# Side-chain choices in a minibinder for a flavin reductase domain protein

The target is a flavin reductase domain FMN-binding protein from Gammaproteobacteria.

Target sequence: MFTNGVSVIITGTNDDYKAMSIAWVSQVEKRHLIVSAPKGAIATNLLLKHQLFSVNELGLGQEGIAKQFGGKDCIKNPITSPAKIKLTEHNVPIIVNCCSSTICKVINVVEINEQVLITAGIIDTIDGLQMSPLIFNKAAYFK

Starting binder, 89 residues: GDKELEKEIDEFLDKFEKDAIKHGLMSEDFIKALTKLLKKMKSPPQMQKFMKKLMASNLTLHEILKYLMYFLVLFANGGNPDSAIKSIQ

All structures and binding changes here are computational predictions, and none is confirmed by measurement.

## Helix 4 and the loop at positions 24 and 25

The predicted outcome of N to F at binder position 77 is a large loss of binding. In the parent, the best design so far, this helix 4 asparagine hydrogen bonds to the backbone of target V109. The variant has no reliable bound pose. Phenylalanine cannot make that bond and may be too bulky here.

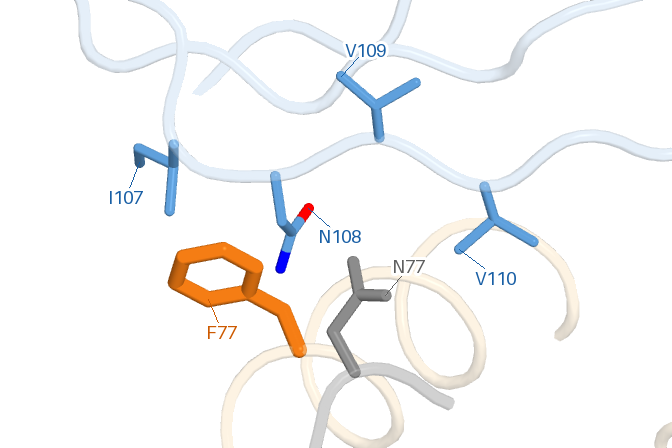
N to F at position 77, near target I107, N108, V109 and V110, with the old side chain gray, the new one orange and target residues blue. Dashes in these pictures mark polar contacts in a single prediction; the text goes by what most predictions agree on, which may be fewer bonds.

Grafting G to A at position 24 and K to I at position 66 onto the parent is expected to loosen its grip greatly. The backbone of loop residue G24 hydrogen bonds to target K138, while K66 in helix 4 lies against target S26 and V28. The variant cannot be placed with confidence. Alanine restricts a loop and isoleucine removes a charge, but their effects cannot be separated here.

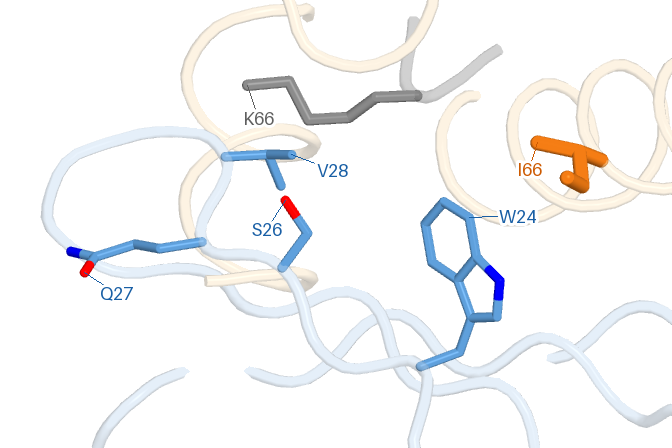
K to I at position 66, overlaid on the parent's pose, with target W24, S26, Q27 and V28.

In silico, V to E at position 73 should lower affinity sharply. This helix 4 valine nestles among target N108, V110, L117 and T119, and with glutamate no dependable pose emerges. Burying a charge on this largely nonpolar strand surface is probably costly.

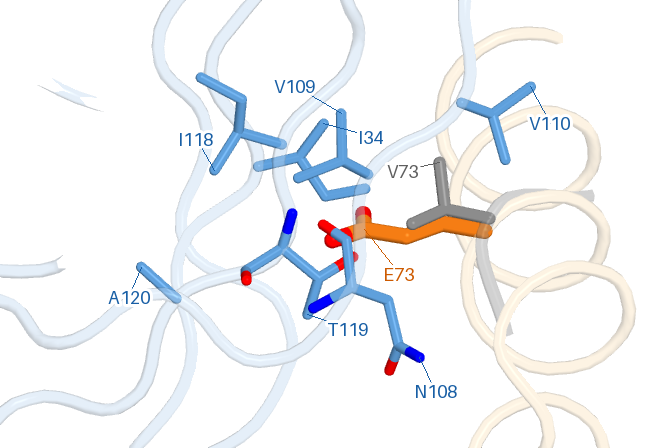
V to E at position 73, overlaid on the parent's pose, with target I34, N108, V109, V110, I118, T119 and A120.

Predicted affinity after L to V at position 72 is improved. Leucine in helix 4 rests on target V110 and I112, which valine only grazes. Binder Y70 loses contact with target I34, but it and binder S83 gain hydrogen bonds to target E29. The shorter side chain may let the binder settle differently. This variant becomes the parent.

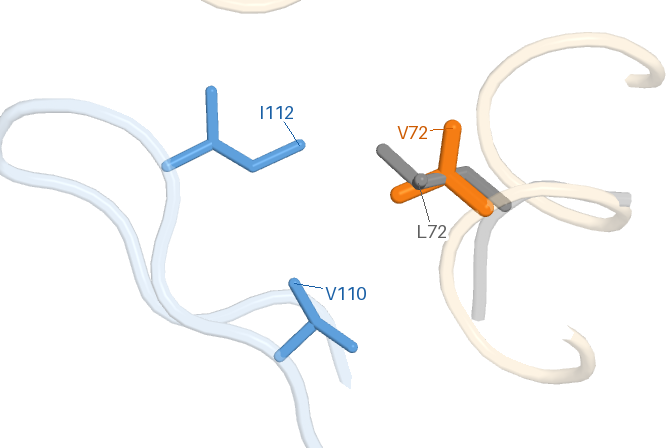
L to V at position 72, with target V110 and I112.

The computed outcome of L to K at position 25 is a large loss of binding. This loop leucine only brushes target F2 and W24, yet the lysine variant has no reliable pose. A charge may suit these aromatic neighbors poorly, though such light contacts hardly explain the size of the loss.

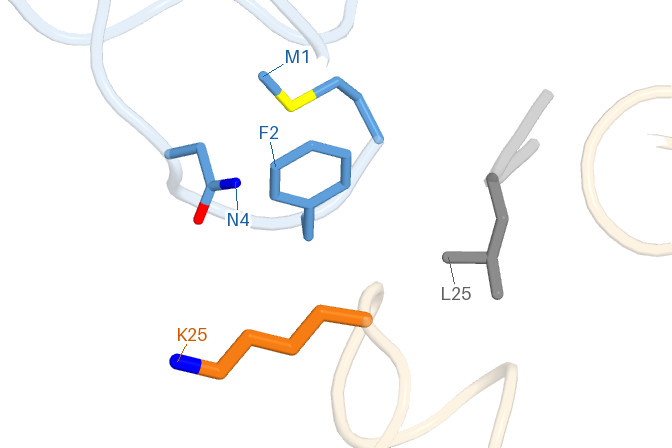
L to K at position 25, overlaid on the parent's pose, with target M1, F2 and N4.

## Around the target strand from N108 to I112

Grafting L to F at position 34 onto the parent is predicted to loosen its grip. Both side chains reach from helix 2 to target I112. Binder M69 and Y70 gain contact with target I34, but binder S83 loses its hydrogen bond to target E29. The ring may shift the binder without improving the local fit.

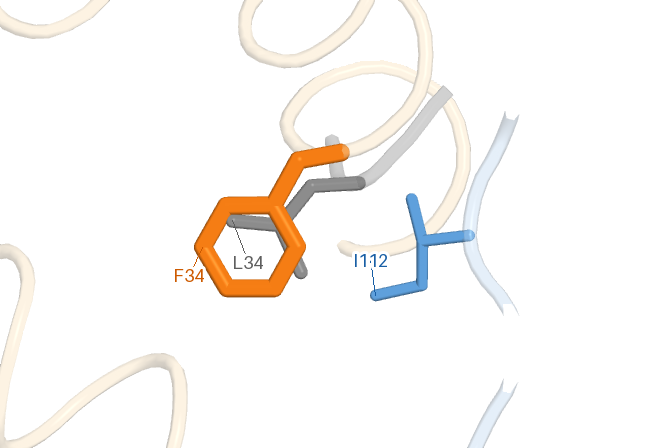
L to F at position 34, with target I112.

In silico, H to N at position 23 together with V to L at position 72 should lower affinity greatly. H23 in helix 1 has no lasting target contact, V72 grazes target V110 and I112, and the variant's pose is uncertain. Restoring L72 leaves N23 as the only difference from the starting design, which does have a defined pose. This implicates position 23, perhaps through the binder's own fold.

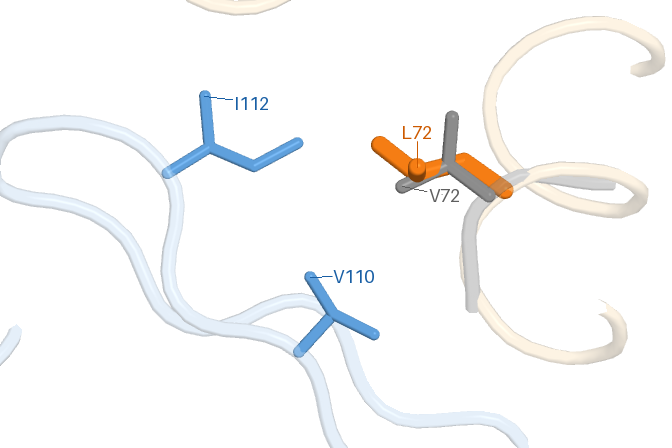
V to L at position 72, with target V110 and I112.

Predicted affinity after L to M at position 74 is essentially unchanged. Leucine in helix 4 skims target N108, whereas the flexible methionine reaches target I107 and T119. Binder V73 also picks up target V109, but binder S83 loses its bond to target E29. These changes may cancel, and the parent is kept.

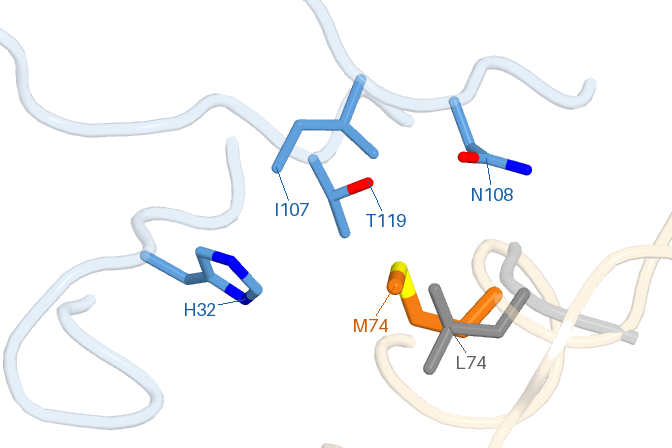
L to M at position 74, with target H32, I107, N108 and T119.

The modelled outcome of N to M at position 77 is a large loss of binding. Methionine trades the hydrogen bond to the target V109 backbone for packing against target V109 and V110, and binder V73 loses target T119. As with phenylalanine, a larger nonpolar side chain seems a poor replacement for the small amide.

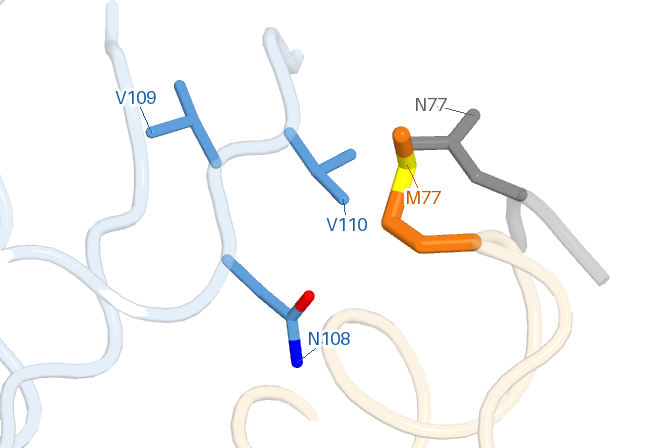
N to M at position 77, with target N108, V109 and V110.

Grafting L to E at position 37 and E to D at position 63 onto the parent is predicted to improve its grip. In helix 2, L37 hardly reaches target I112, whereas E37 lies against it, presumably through its methylene groups. Position 63 in helix 4 has no lasting target contact with either residue. Binder L34 loses target I112, while binder L61, V73 and N77 gain target F2, V109 and N108, respectively. Neither substitution can be credited alone, and both pass into the new parent.

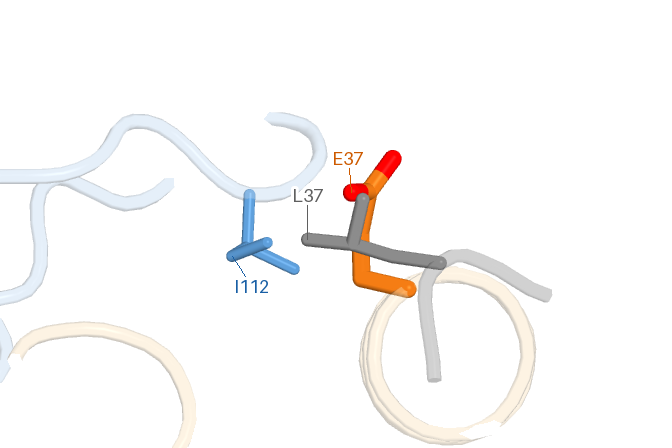
L to E at position 37, with target I112.

## The target surface from W24 to I34

In silico, K to L at position 66 should lower affinity steeply. Lysine lies along target S26 and V28 and hydrogen bonds to the backbone of target Q27. Leucine keeps the packing and adds target I34, but loses the bond. The site seems to want a long chain with a polar tip, consistent with the earlier isoleucine variant.

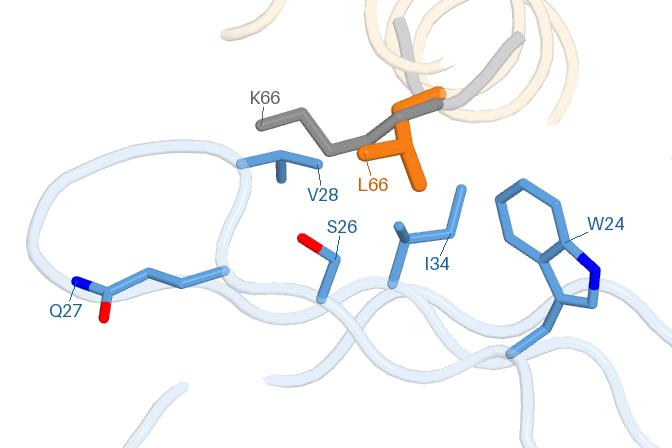
K to L at position 66, with target W24, S26, Q27, V28 and I34.

Predicted affinity after M to L at position 69 is much reduced. From helix 4, methionine spans target W24, I34 and L117, while leucine misses I34. Binder M26, E37 and V73 also lose target Q115, I112 and V109, respectively. Both side chains are hydrophobic, so methionine's reach and unbranched shape probably make the difference.

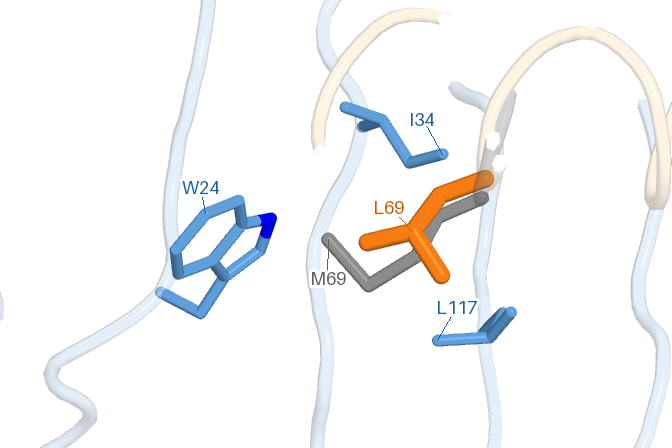
M to L at position 69, with target W24, I34 and L117.

The expected outcome of S to L at position 87 is a loss of binding. This helix 5 serine hydrogen bonds to the backbone of target V28. Leucine instead leans on target V28 and E29, and binder M26 loses target Q115. The added packing apparently does not repay the lost bond.

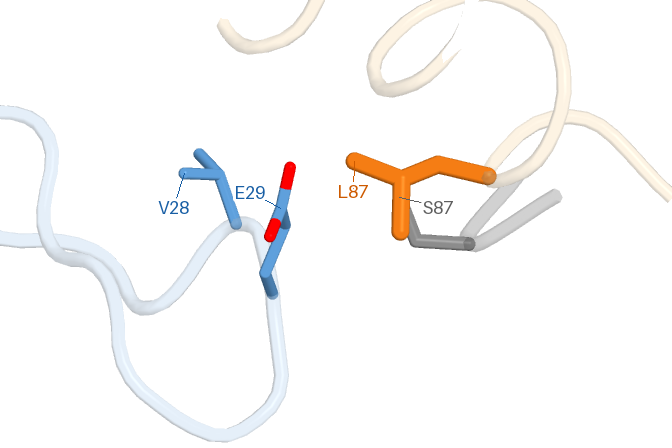
S to L at position 87, with target V28 and E29.

## Along the target strands and adjoining loops

Grafting V to F at position 73 onto the parent is predicted to loosen its grip severely. Valine now fits among target N108, V109, V110, L117 and T119, and the variant has no trustworthy pose. Taken with the glutamate result, this suggests a site that needs a side chain both nonpolar and compact.

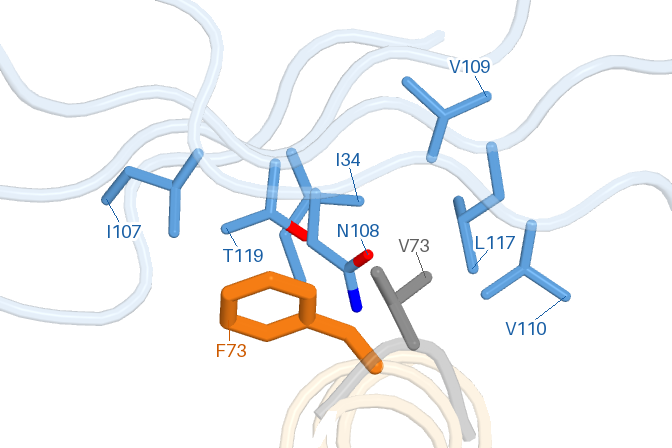
V to F at position 73, with target I34, I107, N108, V109, V110, L117 and T119.

In silico, A to L at position 33 should lower affinity sharply. This helix 2 alanine makes only glancing contact with target I112 and N113, and the leucine variant cannot be placed reliably. A light contact need not mean spare room, and leucine may crowd the target here.

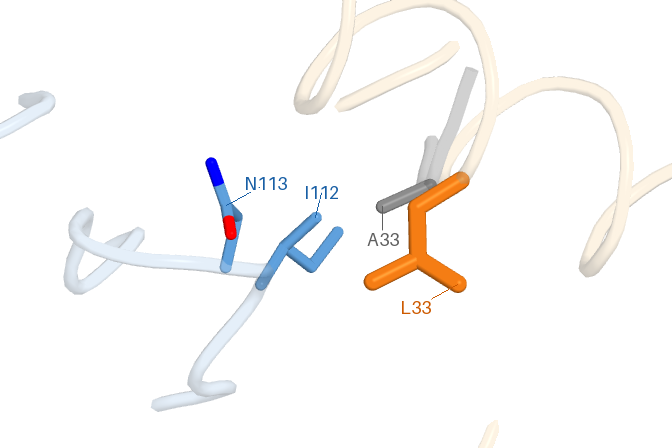
A to L at position 33, with target I112 and N113.

Predicted affinity after A to V at position 84 is improved. In helix 5, the alanine's backbone hydrogen bond to target E29 gives way to valine packing against that residue. Binder Y67 gains contact with target V28, and binder Y70 with target H32, plausibly making this side snugger. Binder N77 loses its bond to the target V109 backbone, so that bond appears dispensable in this setting. The substitution is kept.

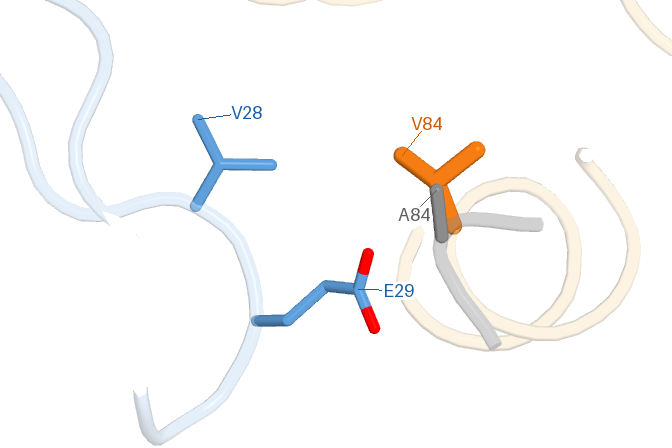
A to V at position 84, with target V28 and E29.

## What the target wants

The best design carries L to E at position 37, E to D at 63, L to V at 72 and A to V at 84. It is predicted to bind far better than the starting design, with a confidently modelled interface.

Final binder: GDKELEKEIDEFLDKFEKDAIKHGLMSEDFIKALTKELKKMKSPPQMQKFMKKLMASNLTLHDILKYLMYFVVLFANGGNPDSVIKSIQ

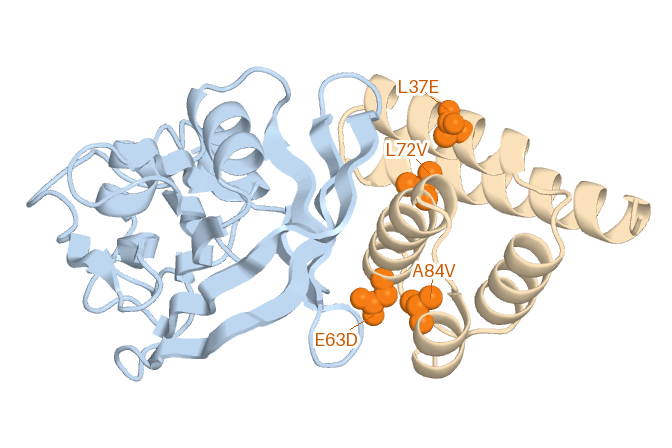
The whole final complex, with the target pale blue, the binder pale orange and side chains that differ from the start as orange spheres.

The predictions favor a close fit of helix 4 against the target's strands. Binder position 69 needs methionine's reach across target W24, I34 and L117, and position 73 needs a compact nonpolar residue against target V110, L117 and T119. Valine is preferred to leucine at 72. Binder M26, F30, H62, L65 and Y70 also carry the interface, although their alternatives are untested.

Around this core, the predictions favor lysine at binder position 66 for the target Q27 backbone, asparagine at 77, serine at 87 and valine at 84 beside target E29. Binder Y70 and S83 supply hydrogen bonds to that glutamate. Binder E37 and D63 are supported only as a pair.

The predictions argue against charge at binder positions 25 and 73, extra bulk at 33, 34 and 73, asparagine at 23, and larger or branched hydrophobic replacements for the polar residues at 66, 77 and 87. On this target, added contact alone does not promise better predicted binding.